Target: a winged helix-turn-helix transcriptional regulator from the DPANN group, possibly one domain of the full protein: MVNKWELKGYILASRYRVAIMQALSKEPKTPKELEKELNIKFSHISRALKELSDKGVVECLTPALHKQKYYGLTKQGKKIIFD
Starting binder, a nanobody, with residues counted straight along the chain: QVQLVESGGGLVQAGDSLRLSCAASGRTFSKDYMGWFRQALGKEREFVAVIKLGNGKTYYTDSVKGRFTISRDNAKNTVYLQMNSLKPEDTAVYYCARIRPDVSPSSGSVKLNVYWGQGTQVTVSS

Co-folded model of the target and the binder:
């Protein structure tokens, strides 16, 4: 059984993952908006979004869009960060 | 301002034990967690163990369960990591962390306050 601290600890171990989770807790954002708001290079944003998405805490809300993909917290992501 | 001071690292052989200590200065809260993360050479920092300061509930990563025990002394604002049956795979810099999740009542936004120590090296030779 995966305990919640495995997932929470994964997030907390990276300042990029922490920053993205905090930003998305306010509202959905595009990778470009995250890059600008957090002053973190796009490559780090892109990698961290994939990592968080693979763990089920972030999701692309507009998968059909080519360039303006909005990401938000999943129900699990909200539970982990608020809990 | 919270400061964290780790101690207890060193060089040991496989099968040996070590005890790490982390003393926190400054104000701490019952909802906070304290614990340990580690970073091996060439790897990302990873979660090891945490304890909730208010109720003493503990959580461990699977690879250390049954071998590592986290405990606290609230009077001294100190947590300990007892590491038994050490393996070469446990070799890493061990960081003390204090985690204070915070949610703004007015905005509902989340702020994850993580405070890190400077780290202590643990080396386990075969």
């Amino acid at each position: 059984m995966v305990n919640k601290w495995e997932l929470k600890g994964y997030i907390l171990a990276s300042r990029y993952r922490v920053a993205i989770m905090q930003a998305l807790s306010k509202e959905p954002k595009t990778p470009k908006e995250l890059e600008k708001e957090l002053n973190i290079k796009f490559s780090h944003i892109s990698r961290a979004l994939k990592e968080l998405s693979d763990k089920g805490v972030v999701e692309c809300l507009t998968p059909a869009l080519h360039k303006q993909k909005y990401y938000g917290l999943t129900k699990q992501g909200k539970k982990i960060i608020f809990d | 301002q919270v400061q964290l001071v780790e101690s207890g690292g060193g060089l040991v052989q496989a099968g040996d034990s070590l005890r790490l200590s982390c003393a926190a200065s400054g104000r701490t809260f019952s909802k906070d967690y304290m614990g340990w993360f580690r970073q091996a050479l060439g790897k990302e920092r990873e979660f090891v163990a945490v304890i909730k300061l208010g109720n003493g509930k503990t959580y461990y990563t699977d690879s250390v369960k049954g071998r590592f025990t986290i405990s606290r002394d609230n009077a001294k604002n100190t947590v300990y990591l007892q590491m038994n049956s050490l393996k070469p795979e446990d070799t890493a810099v061990y960081y003390c962390a204090r985690i204070r999740p915070d949610v703004s009542p007015s905005s509902g936004s989340v702020k994850l306050n993580v405070y890190w120590g400077q780290g202590t090296q643990v080396t386990v030779s075969s």

Both the structures and the binding calls below come out of structure prediction; none of them has been measured.

Round 1 makes the change P101Q in CDR3, the long third loop of the nanobody. Pro101 has no steady contact with the target. P101Q is predicted to make the nanobody a tighter binder than the starting design, so it is carried forward as the new parent. In the model, the Gln101 side chain hydrogen-bonds to the target's Lys8 and to the backbone of the target's Ile81 and Asp83. Proline's side chain has no group that can hydrogen-bond, while glutamine's amide does, and that probably accounts for the gain.

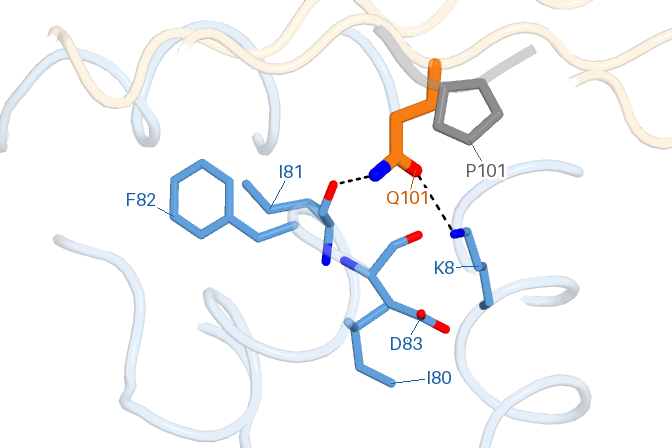
Close-up of P101Q, with the old side chain in gray, the new one in orange and the target's Lys8, Ile80, Ile81, Phe82 and Asp83 in blue. Each close-up shows one of several predicted models, with close polar atoms joined by dashes; the description keeps to bonds found in a majority of the models.

Round 2 stays in CDR3 with V103I. In the parent, Val103 packs against the target's Phe82. The V103I variant shows, by prediction, unchanged binding to the target, and the parent stays as it is. Ile103 rests on the same Phe82. Isoleucine is only slightly larger than valine and just as greasy, so the swap probably offers the target little that is new.

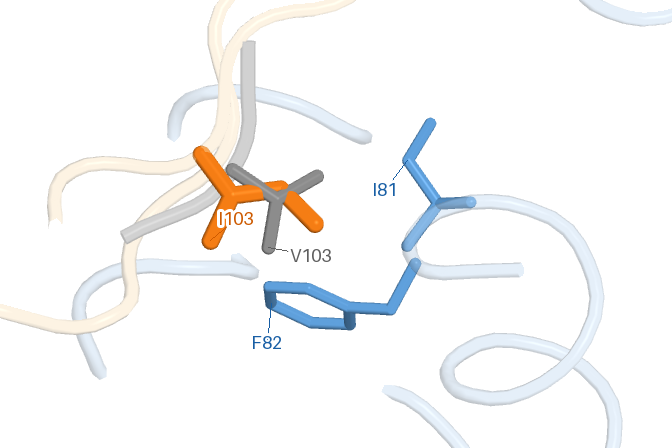
Close-up of V103I, with the target's Ile81 and Phe82 drawn.

Round 3 tries G108S, further along CDR3. Gly108 sits at the edge of the interface, only just reaching the target's Ser25 and Phe82. Judged against the parent, the variant's predicted hold on the target is neither firmer nor looser, and G108S is not kept. Ser108 has the same marginal contact with the same two residues. Serine adds one small polar group, which here seems to find no partner.

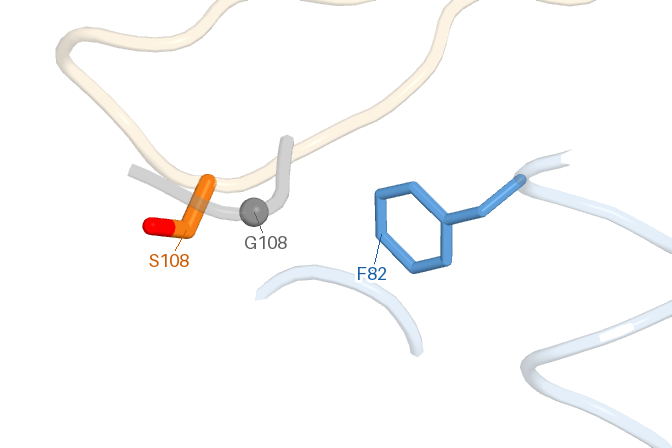
Close-up of G108S, with the target's Phe82 drawn.

Round 4 returns to position 103 with V103F. As before, the parent's Val103 packs on the target's Phe82. The variant is predicted to bind on par with the parent, which remains in place. Phe103 also packs on Phe82, and no other contact changes. The aromatic ring brings more bulk, but in the model that bulk gains no additional partner, which fits the flat result.

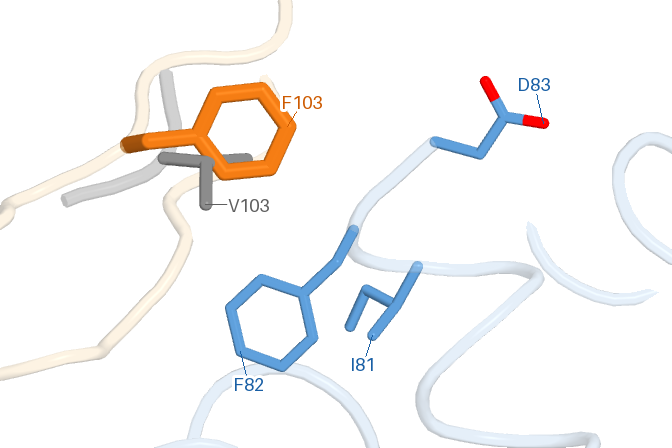
Close-up of V103F, with the target's Ile81, Phe82 and Asp83 drawn.

Round 5 moves to CDR1 with Y33W. Tyr33 packs against the target's Trp5. In the Y33W variant, recognition of the target is predicted to be intact, no better and no worse, and the parent is unchanged. Trp33 keeps the packing on Trp5, and the binder's Phe47, a framework residue, now also packs on the target's Glu6. One large aromatic side chain replaces another, so it is plausible that the contact with Trp5 is worth about the same.

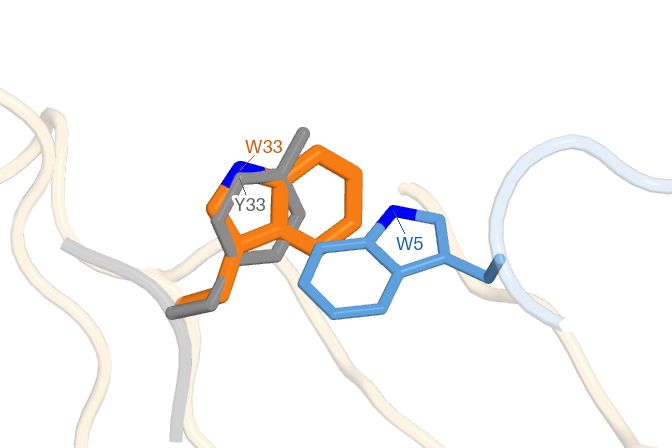
Close-up of Y33W, with the target's Trp5 drawn.

Round 6 tests the same position with Y33H. The parent's Tyr33 still has the target's Trp5 as its packing partner. By prediction, Y33H makes the nanobody neither a tighter nor a looser binder than the parent, and it is set aside. His33 is smaller but still aromatic, and it keeps the packing on Trp5. Elsewhere, the binder's Lys52 in CDR2 now lies near the target's Lys4, two like charges that should mildly repel. The prediction registers no clear cost from this.

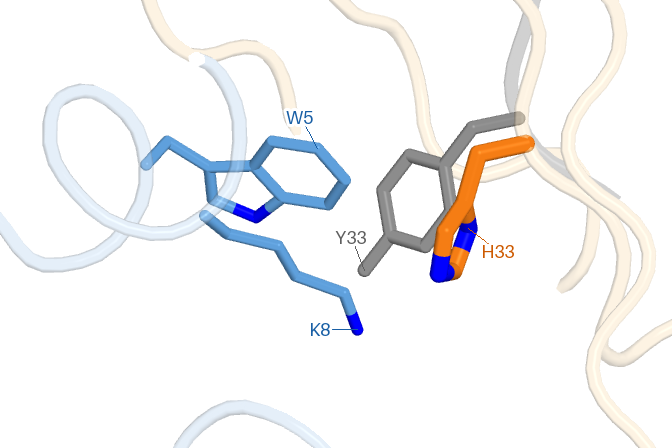
Close-up of Y33H, with the target's Trp5 and Lys8 drawn.

Round 7 makes V103G, which strips the side chain from position 103 and with it the means of packing on the target's Phe82. The V103G variant shows unchanged predicted binding, and the parent stands. Gly103 has no steady contact with the target, as expected for a residue without a side chain. The binder's Pro105, two residues along the loop, now packs on Phe82 instead. That replacement may be why the loss goes unnoticed.

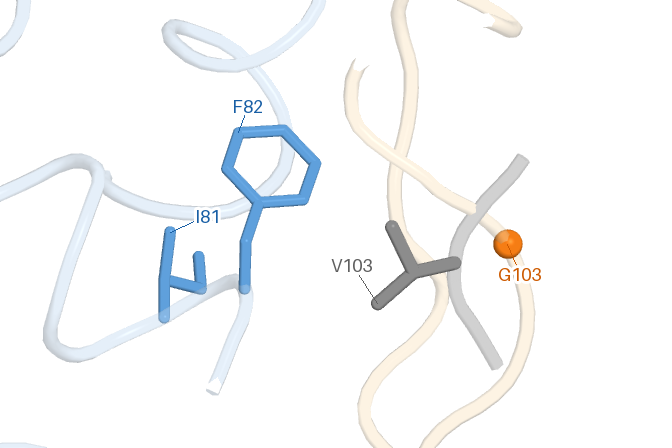
Close-up of V103G, with the target's Ile81 and Phe82 drawn.

Round 8 revisits position 101 with Q101R. The parent's Gln101 hydrogen-bonds to the target's Lys8 and to the backbone of the target's Ile81 and Asp83. Judged against the parent, the Q101R variant's hold on the target is predicted to be neither firmer nor looser, and Gln101 is retained. The Arg101 side chain bonds to the backbone of Ile81 and Phe82, and the link to Lys8 is gone. Arginine is also long and polar, so it can probably do much the same job through a slightly different set of bonds.

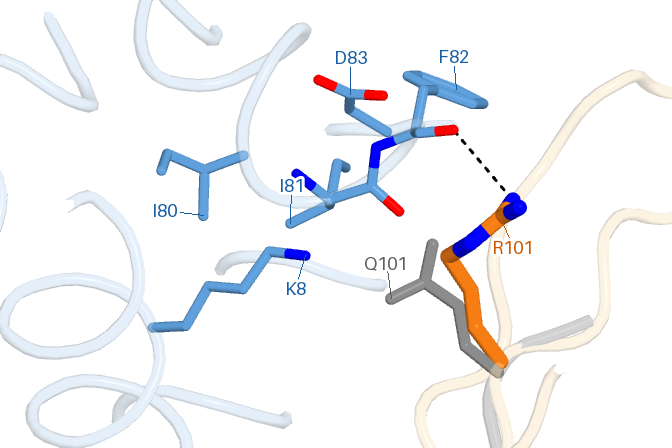
Close-up of Q101R, with the target's Lys8, Ile80, Ile81, Phe82 and Asp83 drawn.

Round 9 makes V110F, in the later part of CDR3. Val110 packs on the target's Ser25, Ile81 and Phe82, and its backbone hydrogen-bonds to Ser25. The variant's predicted binding is stronger than the parent's, so V110F joins P101Q in a new parent. Phe110 packs on the target's Met21, Gln22, Ser25, Leu73, Ile80 and Ile81, and the backbone bond to Ser25 remains. Other binder residues gain contacts too: Tyr33 hydrogen-bonds to the target's Asp83, Lys52 forms a salt bridge with it, and Gln101 packs on Ile81. Leu112 gives up its packing on Val18. The likeliest reason is that a larger hydrophobic side chain covers more of a largely greasy patch, though the contacts gained elsewhere may contribute.

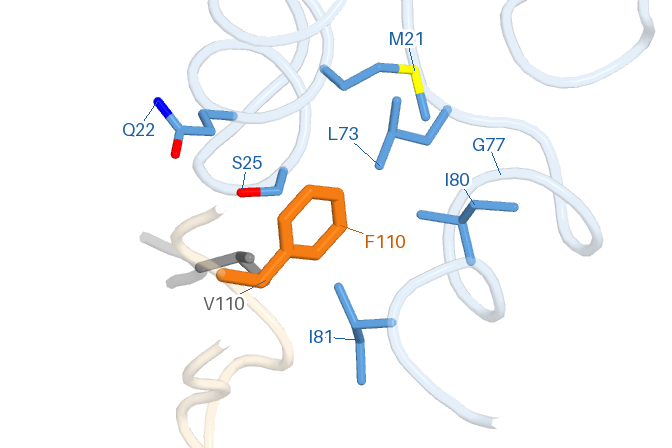
Close-up of V110F, with the target's Met21, Gln22, Ser25, Leu73, Gly77, Ile80 and Ile81 drawn.

Round 10 changes the next residue, K111F. Lys111 makes only slight contact with the target's Gln22. In the K111F variant, recognition of the target is predicted to be poorer, and the parent is kept. Phe111 itself touches Gln22 no more than lysine did. The differences lie elsewhere: Tyr33 and Lys52 lose their bonds to the target's Asp83, and Gln101 loses its packing on Ile81. Val103 picks up Phe82 and Leu112 picks up Val18, apparently without making good the loss. A bulky greasy residue with nothing to pack on may disturb the loop around it.

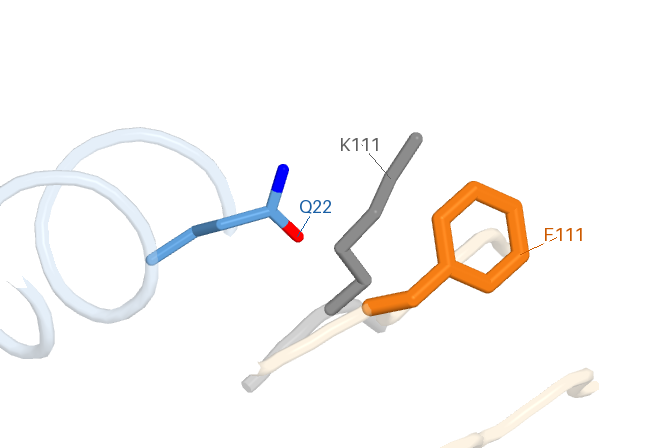
Close-up of K111F, with the target's Gln22 drawn.

Round 11 goes back to CDR1 with Y33N. In the current parent, Tyr33 packs on the target's Trp5 and Asp83 and hydrogen-bonds to Asp83. By prediction, Y33N makes the nanobody neither tighter nor looser than the parent, which does not change. Asn33 still packs on Trp5 but loses both contacts with Asp83. The binder's Lys52 now packs on Asp83 as well as pairing with its charge, which may help cover for the missing tyrosine.

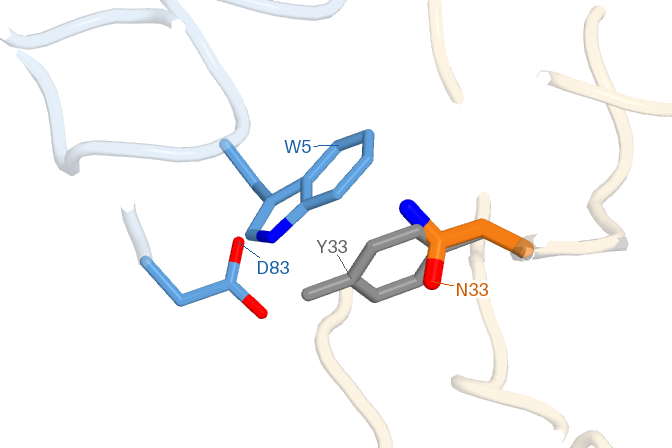
Close-up of Y33N, with the target's Trp5 and Asp83 drawn.

Round 12 makes F110H, at the position changed in round 9. Phe110 packs on the target's Met21, Gln22, Ser25, Leu73, Ile80 and Ile81, with a backbone hydrogen bond to Ser25. The F110H variant shows reduced predicted binding, and Phe110 stays. His110 packs only on Ile81 and Phe82, and the backbone bond is lost. So are the bonds from Tyr33 and Lys52 to Asp83 and the packing of Gln101 on Ile81, while Leu112 gains Val18. Histidine is aromatic but more polar than phenylalanine, and probably suits this greasy patch less well.

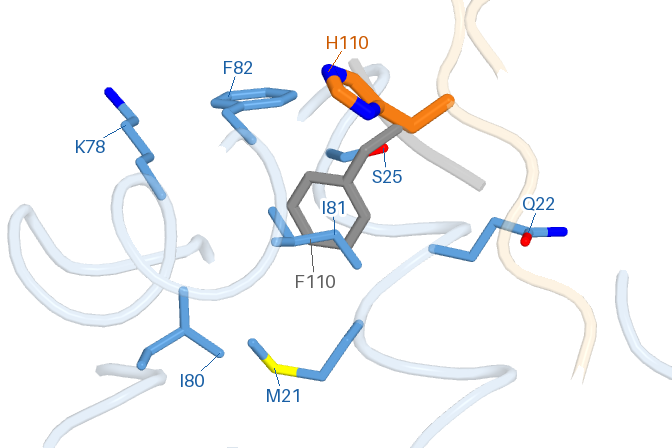
Close-up of F110H, with the target's Met21, Gln22, Ser25, Lys78, Ile80, Ile81 and Phe82 drawn.

Round 13 makes L112R, near the end of CDR3. Leu112 packs on the target's Leu12 and Ile81, and its backbone hydrogen-bonds to Gln22. Judged against the parent, the L112R variant's hold on the target is predicted to be far looser, and the change is dropped. Arg112 keeps the backbone bond and the packing on Leu12 but loses Ile81, and its positive charge comes close to that of the target's Lys8. The bonds from Tyr33 and Lys52 to Asp83 disappear, as does the one from Gln101 to Lys8. Putting a charge where a greasy side chain was packed, and near a like charge, is the probable cause.

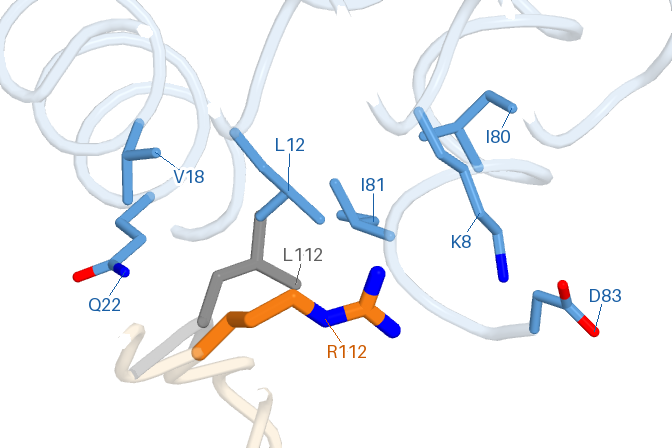
Close-up of L112R, with the target's Lys8, Leu12, Val18, Gln22, Ile80, Ile81 and Asp83 drawn.

Round 14 changes the neighboring residue, N113L. Asn113 makes only glancing contact with the target's Gln22. The variant is predicted to bind on par with the parent, which carries on unaltered. Leu113 has no steady contact with the target at all. The side chain seems to lie outside the working interface, so its chemistry has little to act on.

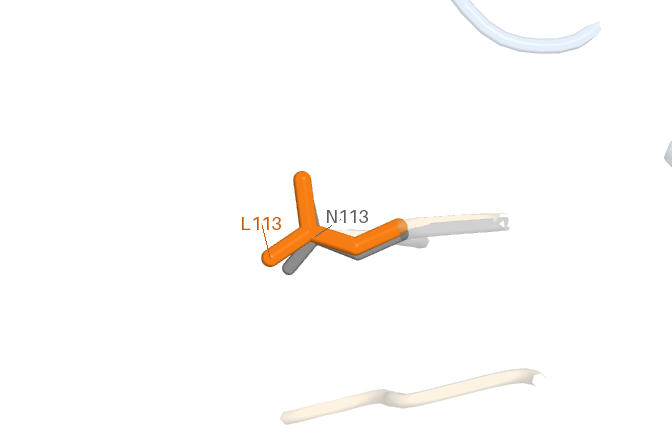
Close-up of N113L, with no target residue close enough to be drawn.

Round 15 makes K52R in CDR2. Lys52 forms a salt bridge with the target's Asp83. In the K52R variant, recognition of the target is predicted to be intact, and lysine is retained. Arg52 forms the same salt bridge. Both side chains are long and positively charged, so either should satisfy the negative aspartate.

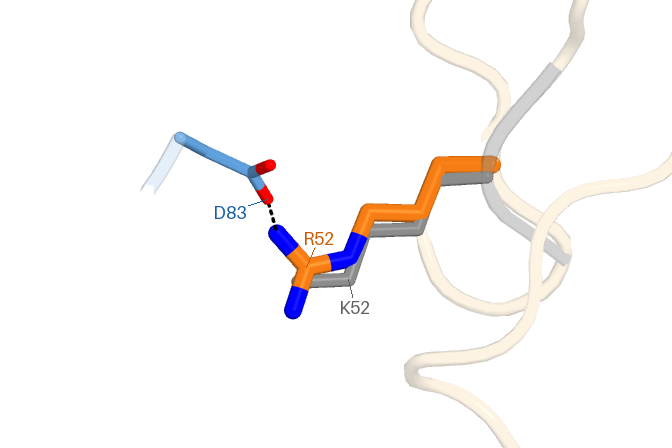
Close-up of K52R, with the target's Asp83 drawn.

Round 16 comes back to position 110 with F110Y. The parent's Phe110 has the same broad packing and backbone bond described in round 12. F110Y is predicted to make the nanobody a looser binder than the parent, so phenylalanine stays again. Tyr110 packs only on the target's Phe82, and the backbone bond to Ser25 is gone. The Tyr33 and Lys52 bonds to Asp83 and the Gln101 packing on Ile81 go with it, while Leu112 gains Val18. Tyrosine differs from phenylalanine by a single hydroxyl, and that polar group is probably unwelcome in the greasy patch.

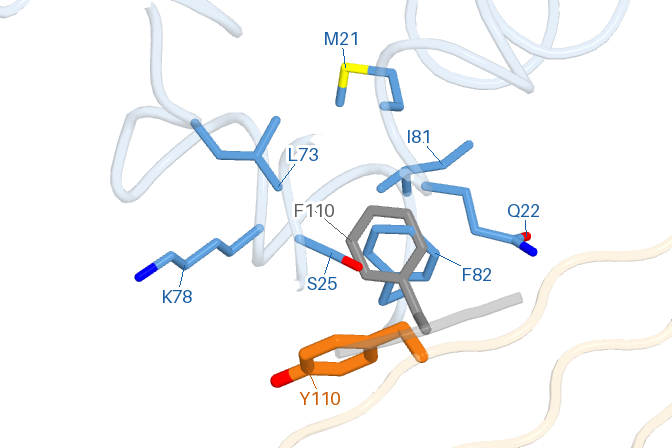
Close-up of F110Y, with the target's Met21, Gln22, Ser25, Leu73, Lys78, Ile81 and Phe82 drawn.

Round 17 makes K111P. The parent's Lys111 has no more than slight contact with the target's Gln22. The K111P variant shows reduced predicted binding, and the parent is kept. Pro111 does gain packing on the target's Ile81 and Phe82, Gln101 bonds to the backbone of Asp83, and Pro105 packs on Phe82. Against that, Tyr33 and Lys52 lose their bonds to Asp83, and Gln101 loses its packing on Ile81. Proline stiffens the backbone, which may pull the loop away from its better arrangement.

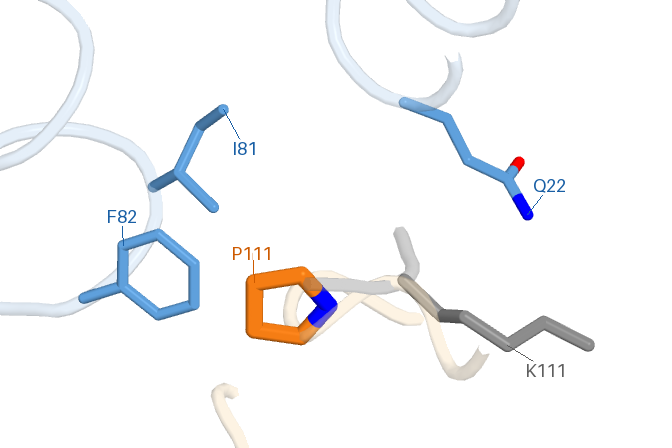
Close-up of K111P, with the target's Gln22, Ile81 and Phe82 drawn.

The best design is therefore the parent from round 9, which carries P101Q and V110F and is predicted to bind far better than the starting nanobody: QVQLVESGGGLVQAGDSLRLSCAASGRTFSKDYMGWFRQALGKEREFVAVIKLGNGKTYYTDSVKGRFTISRDNAKNTVYLQMNSLKPEDTAVYYCARIRQDVSPSSGSFKLNVYWGQGTQVTVSS

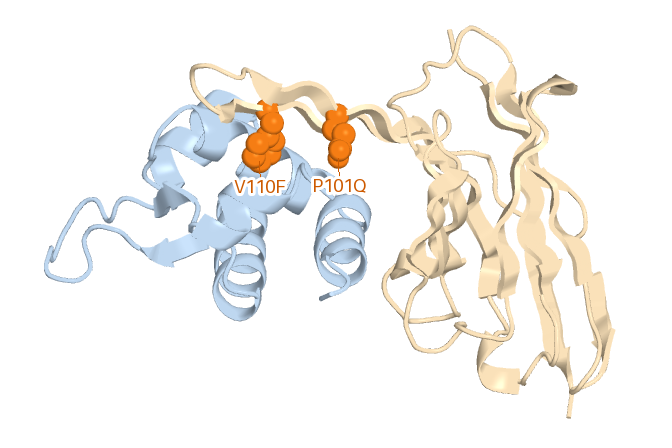
The whole final complex, with the target in pale blue, the binder in pale orange and the side chains that differ from the start as orange spheres.

Taken together, the predictions favor a binder that fills the target's greasy patch and reaches its chain end with polar or charged groups. Position 110 matters most clearly. It wants a large, purely hydrophobic aromatic: phenylalanine is favored over valine, histidine and tyrosine, and the last two lose most of the packing. Position 112 wants to stay greasy, and arginine there brings the steepest predicted loss.

Position 101 wants a long polar side chain that can bond to the target's backbone near Ile81. Glutamine improves on proline in the predictions, and arginine does about as well. Position 52 wants a positive charge facing Asp83, from either lysine or arginine.

Position 33 is tolerant. Tyrosine, tryptophan, histidine and asparagine all keep the packing on Trp5 and come out alike, though only asparagine was tried after Phe110 was in place. Position 103 accepts valine, isoleucine, phenylalanine or glycine, all tried before that change. Positions 108 and 113 appear to have little influence.

Position 111 calls for caution, since both phenylalanine and proline weaken the predicted binding although lysine hardly contacts the target. In both cases the contacts with Asp83 vanish together with the packing of Gln101, so their separate worth cannot be told. Losing the Tyr33 bond alone, as in Y33N, has no noticeable predicted cost.

Several framework and loop contacts were never varied, among them Phe37 on Gly9, Leu12 and Ala13, Ile99 on Trp5 and Leu12, and the salt bridge from Glu44 to Arg17. They are part of the predicted interface, but how much each contributes remains open. What the predictions advise against is polar groups at position 110, positive charge at 112, and bulky or rigid replacements at 111.